Target, a LysR family transcriptional regulator from Gemmatimonadota (possibly a single domain): MTRLTVRIDFEGSRRLGPGKIALLEAIGATGSITGAAKALGMSYRRAWVLLEETNALFTTPVSETAQGGRQGGGASLTSFGEEIVTRYRSVETALLRSAQGDVRFLEQHLRAGG

Starting design, a 64-residue minibinder: MITFDELVKLFKQMNPDNPKDFKAFYELYKKYFDSKDGKELTNREKEFYEVMKQEYKEWLKKRN

In silico complex, binder last:
Amino acid sequence: MTRLTVRIDFEGSRRLGPGKIALLEAIGATGSITGAAKALGMSYRRAWVLLEETNALFTTPVSETAQGGRQGGGASLTSFGEEIVTRYRSVETALLRSAQGDVRFLEQHLRAGG
Amino acid sequence: MITFDELVKLFKQMNPDNPKDFKAFYELYKKYFDSKDGKELTNREKEFYEVMKQEYKEWLKKRN
């Protein structure tokens, strides 16, 4: 199945795309930056930097330090962070639904795999 | 002594796959946090300290 990848480029070279959203989802699921990094197969450095960039995009933090900082900075999504994920996935779904006919045309003209 | 913001800037710039870059950065990281001995760390510093601790453990595993 063809996947549609969405990146939203805001003014000032600010971007929100699947990498940042996946990180937020993984933080919500694992309860830590290091757990999210493991789940996504990315280095701890990259996960920390990517989260810092994501928190810098908006007026409200998308994540917060969880109580217990015992194991490499427990973390969770703020309610704003959860909303950002929900809104991004809504955009992604709407665009894929709207684009199905155009995507099928492109697929039909792909060179044979292989 | 570098500031925490300068330390973070260097962290973002270093190439972790280059052993010289990683080792040079790790020495700065240690020096920064050793200078903080007995002083209260900000939440951001605590988080960075723990993330870097895990990153170093992974780096050691790759070397051996």

The site on the target includes helical residues Ile33, Thr34, Lys38, Tyr44, Arg45, Trp48, Val49, Leu51, Glu52 and Asn55, strand residues Ser63, Glu64, Thr65 and Ala75, and the loop from Gln71 to Gly74. Nothing here is measured: every structure is modelled, and every binding outcome is a prediction drawn from the modelled interface. Each mutant is made from the best binder so far, the incumbent, and compared with it. The first incumbent is the starting design, which has no reliable docked position.

Glu50Asn, in the binder's third helix, is likely a setback. The substitution removes a negative charge and shortens the side chain, but neither version docks convincingly, so contacts cannot explain the difference.

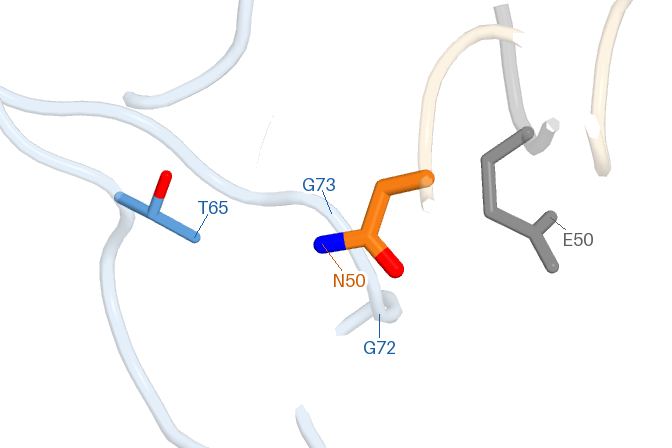
Glu50Asn near target Thr65, Gly72 and Gly73, with the old side chain gray, the new one orange and target residues blue, as in all the close-ups. These views use one predicted model apiece and draw its polar contacts as dashes; the text counts only contacts that most of the models share.

Judged against the incumbent, the predicted hold of the Lys12Glu/Phe48Val/Glu50Arg mutant is looser. It reverses charges in the first and third helices and shrinks an aromatic residue in the third. Its placement remains uncertain, and the effects cannot be separated.

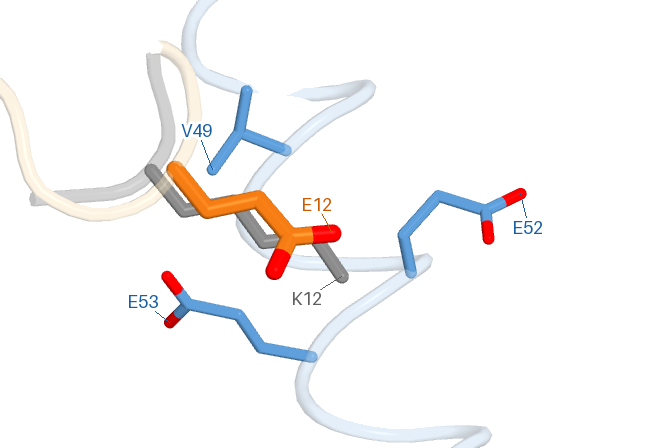
Lys12Glu near target Val49, Glu52 and Glu53, with the old binder laid onto the new pose.

Under Phe11Leu, Lys12Pro and Glu58Ala, computed affinity moves downward. Proline lacks the amide hydrogen that helical bonding needs and may disturb the binder's first helix, although no dependable model of the complex supports that inference.

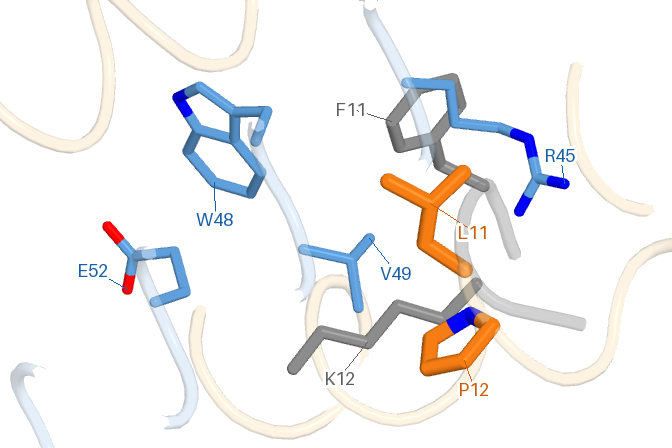
Phe11Leu and Lys12Pro near target Arg45, Trp48, Val49 and Glu52.

Phe11Ser with Lys23Leu is predicted to improve binding greatly. The binder now has a defined pose, in which the backbone of Ser11, in its first helix, hydrogen-bonds to target Arg45. Leu23, in the second helix, makes no lasting contact with the target. Since the bond does not use the serine hydroxyl, any benefit at position 11 may come from losing bulk. Both substitutions enter the incumbent.

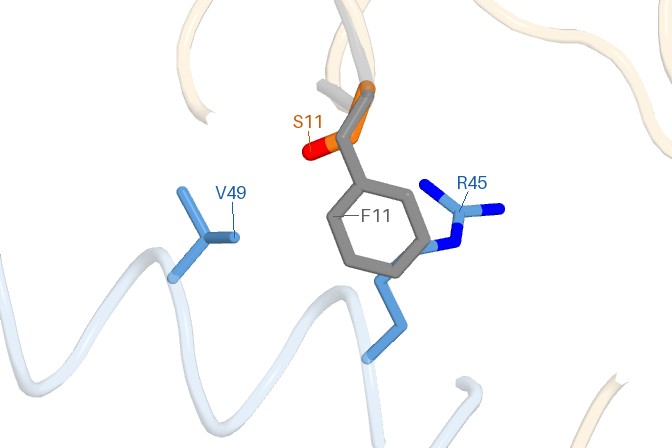
Phe11Ser beside target Arg45 and Val49, with the old binder laid onto the new pose.

For Ser11Phe with Leu28Lys, the modelled interface binds worse. The restored ring lies against target Arg45 and Trp48, the backbone bond persists, and position 28 stays off the interface. However, the binder shifts. It gains contacts with target Gly72 and Ile33, but its Phe4 leaves target Trp48, and its Lys12 loses both packing on target Val49 and a salt bridge to target Glu53. These losses may outweigh the gains.

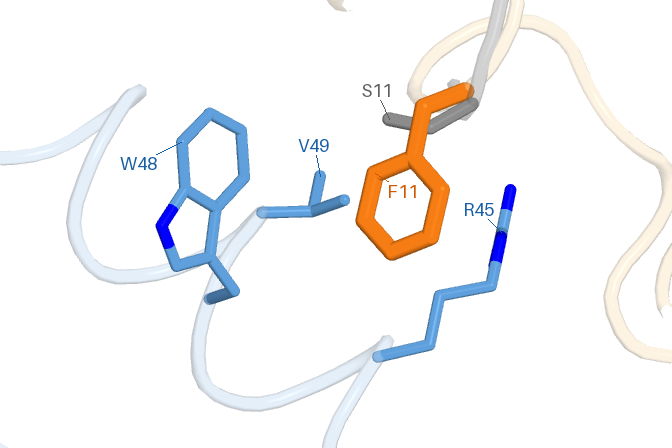
Ser11Phe beside target Arg45, Trp48 and Val49, with the old binder laid onto the new pose.

Phe4Met, near the start of the first helix, is likely a step back. Methionine still touches target Trp48, as the ring does, and also reaches target Glu52. The pose moves, taking binder Val8 off target Trp48 and breaking the bond from binder Ser11 to target Arg45. A rigid ring plausibly seats this helix better than a flexible chain.

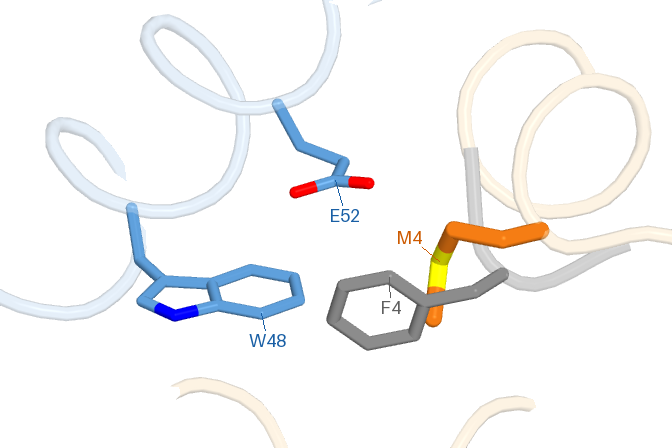
Phe4Met beside target Trp48 and Glu52, with the old binder laid onto the new pose.

With Ser11Phe alone, the predicted hold on the target is far looser. Where serine bonds to target Arg45 through its backbone, phenylalanine leaves the binder without a credible pose. This mutant differs from the start only by Lys23Leu, so that substitution is insufficient by itself, and Ser11 matters in this background.

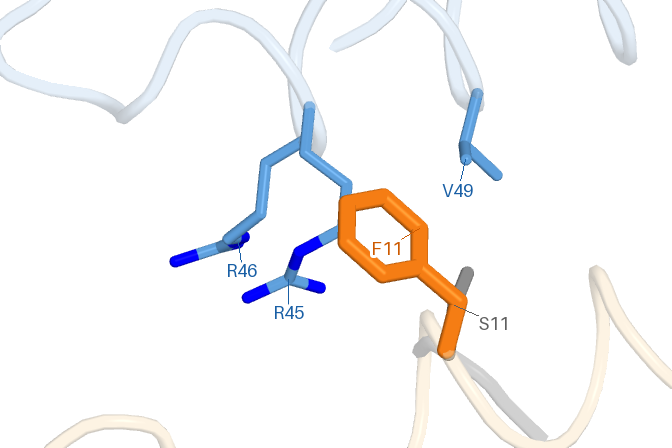
Ser11Phe near target Arg45, Arg46 and Val49, with the mutant laid onto the earlier design's pose.

Under Arg44Asn and Glu55Tyr, both in the third helix, expected affinity drops sharply. In the incumbent, binder Arg44 forms a salt bridge with target Glu52, and binder Glu55 forms one with target Arg45. Neither neutral replacement can maintain its ion pair, and the docking becomes unreliable. Either loss could be responsible.

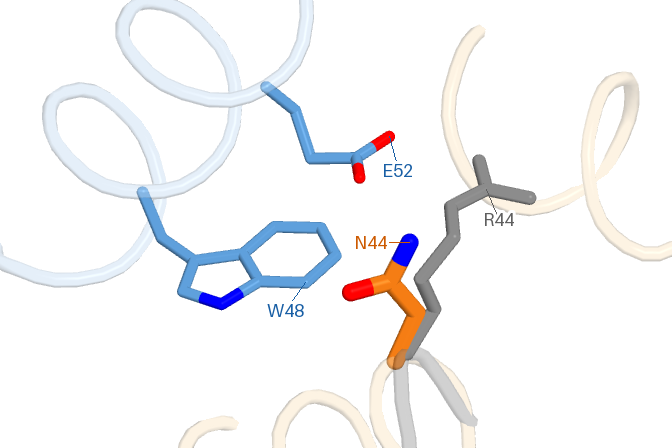
Arg44Asn near target Trp48 and Glu52, with the mutant laid onto the earlier design's pose.

The computed effect of Pro16Glu with Asn43His is to improve binding. In the loop after the binder's first helix, proline only grazes target Arg45, whereas glutamate forms salt bridges with target Arg45 and Arg46. In the third helix, histidine hydrogen-bonds to target Thr65, where asparagine has no consistent partner. The backbones of binder Lys12 and Met14 also engage target Arg46. An acid suits the adjacent arginines, but either substitution may contribute, and both are carried forward.

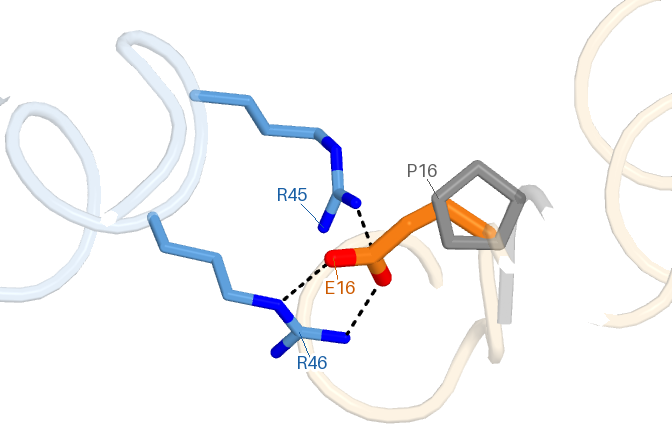
Pro16Glu beside target Arg45 and Arg46.

For Ser11Phe, His43Asp and Gln54Glu together, the interface is predicted to bind much worse. Aspartate touches target Thr65 without histidine's hydrogen bond, while binder Glu54 keeps glutamine's contact with target Tyr44 and adds target Thr34. Binder Phe11 packs against target Arg45, Trp48 and Val49, but the pose shifts and binder Phe4 again leaves target Trp48. The ring's bulk, the lost bond and the added negative charge are all possible causes.

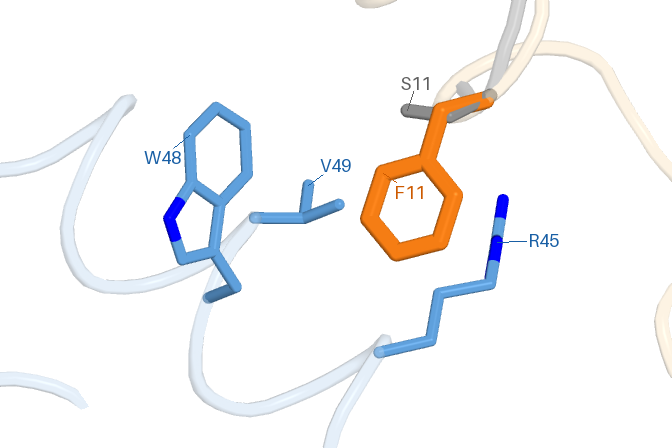
Ser11Phe beside target Arg45, Trp48 and Val49, with the old binder laid onto the new pose.

Ser11Gln with Arg44Tyr is likely a major setback. Glutamine enlarges the residue whose backbone bonds to target Arg45, and tyrosine cannot replace arginine's salt bridge to target Glu52. No trustworthy pose remains. The result again suggests that binder position 44 needs its positive charge, though that change is not isolated.

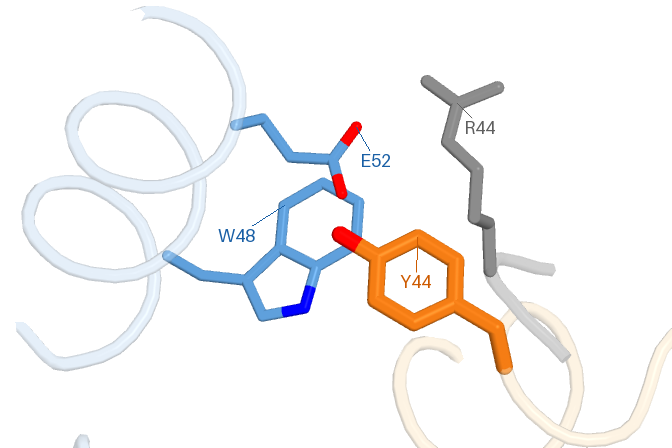
Arg44Tyr near target Trp48 and Glu52, with the mutant laid onto the earlier design's pose.

Against the incumbent, the modelled hold of Phe4Leu/Glu16Thr/Phe48Val is much looser. The mutant gives up both phenylalanines that rest on target Trp48, along with the acid that pairs with target Arg45 and Arg46. It has no well-defined placement, perhaps because hydrophobic and electrostatic anchors weaken together.

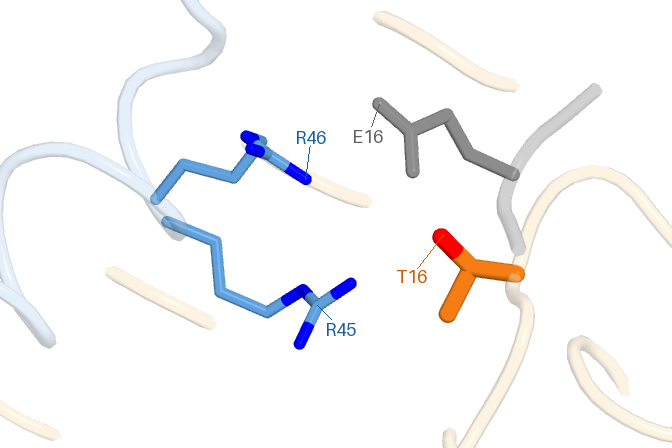
Glu16Thr near target Arg45 and Arg46.

Under Ser11Phe, Glu16Pro and Lys39Glu, predicted affinity falls steeply, and the docked position becomes uncertain. Binder Lys39, in a loop, has no regular target contact to lose. The likelier causes are the ring at position 11, already harmful alone in an earlier background, and the removal of the salt bridges to the target's arginines.

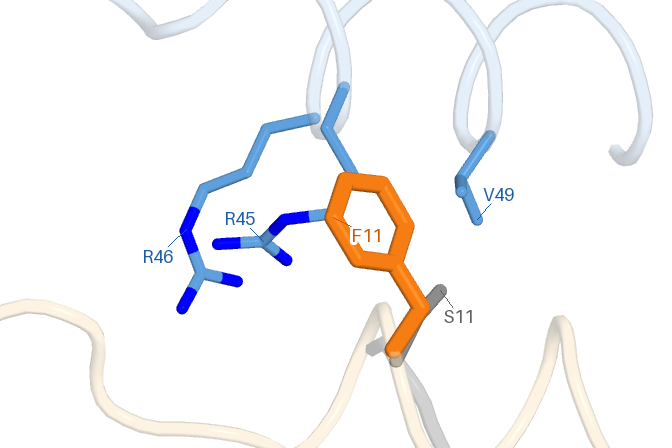
Ser11Phe near target Arg45, Arg46 and Val49, with the mutant laid onto the earlier design's pose.

Combining Ser11Phe, Glu47Met and Phe48Leu is predicted to strengthen binding. In the third helix, Glu47 hydrogen-bonds to and packs against target Trp48, whereas methionine, in a shifted pose, reaches target Ile33 and Ala75, a nonpolar patch suited to its uncharged chain. Binder Leu48 keeps contact with target Trp48, and binder Phe11 packs against that residue and target Arg45 while retaining the backbone bond. Binder His43 gains a hydrogen bond to target Ser63, although binder Lys12 loses contacts with target Arg46 and Glu53. The changes at 47 and 48 may let the binder accommodate the ring at 11, but no mutant separates their roles. All three pass into the incumbent.

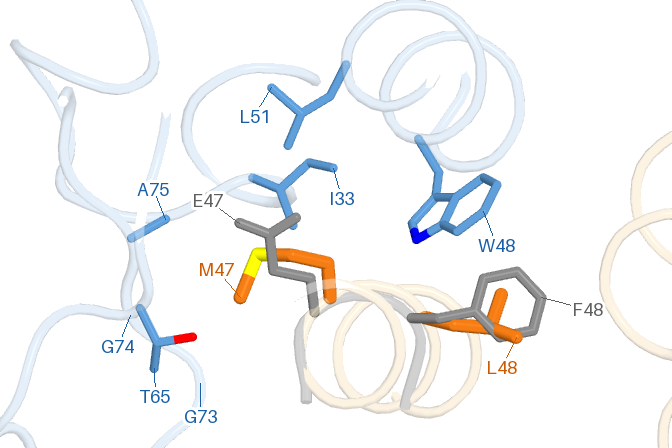
Glu47Met and Phe48Leu near target Ile33, Trp48, Leu51 and Ala75, with the old binder laid onto the new pose.

For Glu55Met, the computed interface binds better. By this stage binder Glu55 no longer pairs with target Arg45 and simply lies against target Tyr44, as methionine does too. With the partner unchanged, the gain probably reflects chemistry: a thioether suits an aromatic surface and costs less to remove from water than a carboxylate. Met55 is retained.

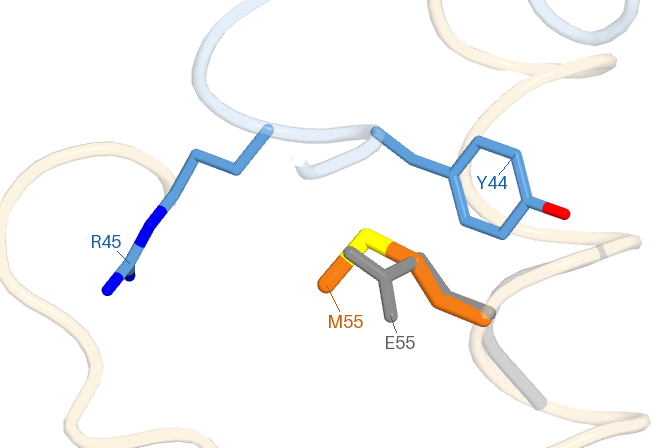
Glu55Met beside target Tyr44 and Arg45.

Phe4Tyr is likely a loss. Phenylalanine packs against target Trp48, but tyrosine only brushes it and target Glu52, and the backbone of binder Arg44 loses its hydrogen bond to the tryptophan. The added hydroxyl appears to keep the ring from settling, so aromatic character alone seems insufficient here.

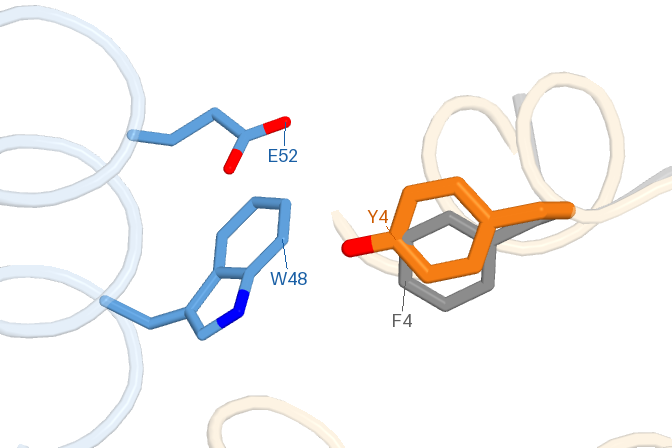
Phe4Tyr beside target Trp48 and Glu52.

The best design overall is therefore the Glu55Met mutant, which has a confidently modelled interface and is predicted to bind far better than the start. It carries Pro16Glu, Lys23Leu, Asn43His, Glu47Met, Phe48Leu and Glu55Met, with position 11 restored to phenylalanine.

Final design: MITFDELVKLFKQMNEDNPKDFLAFYELYKKYFDSKDGKELTHREKMLYEVMKQMYKEWLKKRN

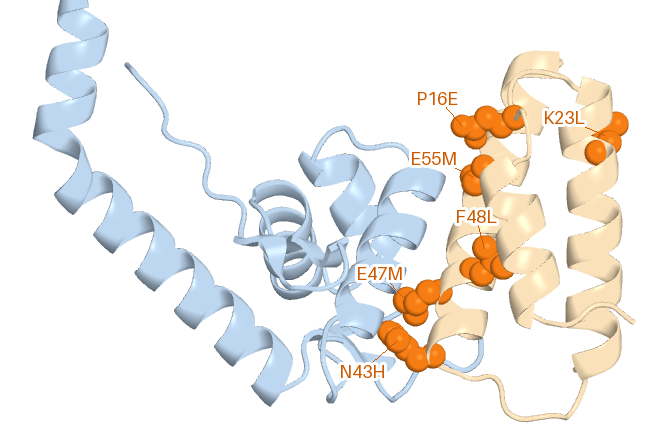
The whole final complex, with the target pale blue, the binder pale orange and side chains that differ from the start as orange spheres.

The predictions favor a binder that surrounds target Trp48 with nonpolar side chains, here Phe4, Val8, Phe11, Leu48 and Val51. Position 4 does better with phenylalanine than with methionine or tyrosine. The hydrophobic surface continues through binder Met47, against target Ile33, Leu51 and Ala75, and binder Met55, which is preferred to glutamate against target Tyr44.

Around this core, the models favor complementary polar groups, although their individual contributions are not isolated. An acid at binder position 16 and the backbones of 11 and 14 engage target Arg45, while arginine at 44 pairs with target Glu52. Histidine at 43 hydrogen-bonds to target Ser63 and Thr65, and binder Glu50 and Glu58 bond to target Thr34 and Tyr44, respectively.

On this evidence, the changes to avoid are replacing binder Phe4, removing the charges at 16 or 44, and adding bulk at 11 without regard to the pose. Phenylalanine there is favored over serine only in the company of Met47 and Leu48.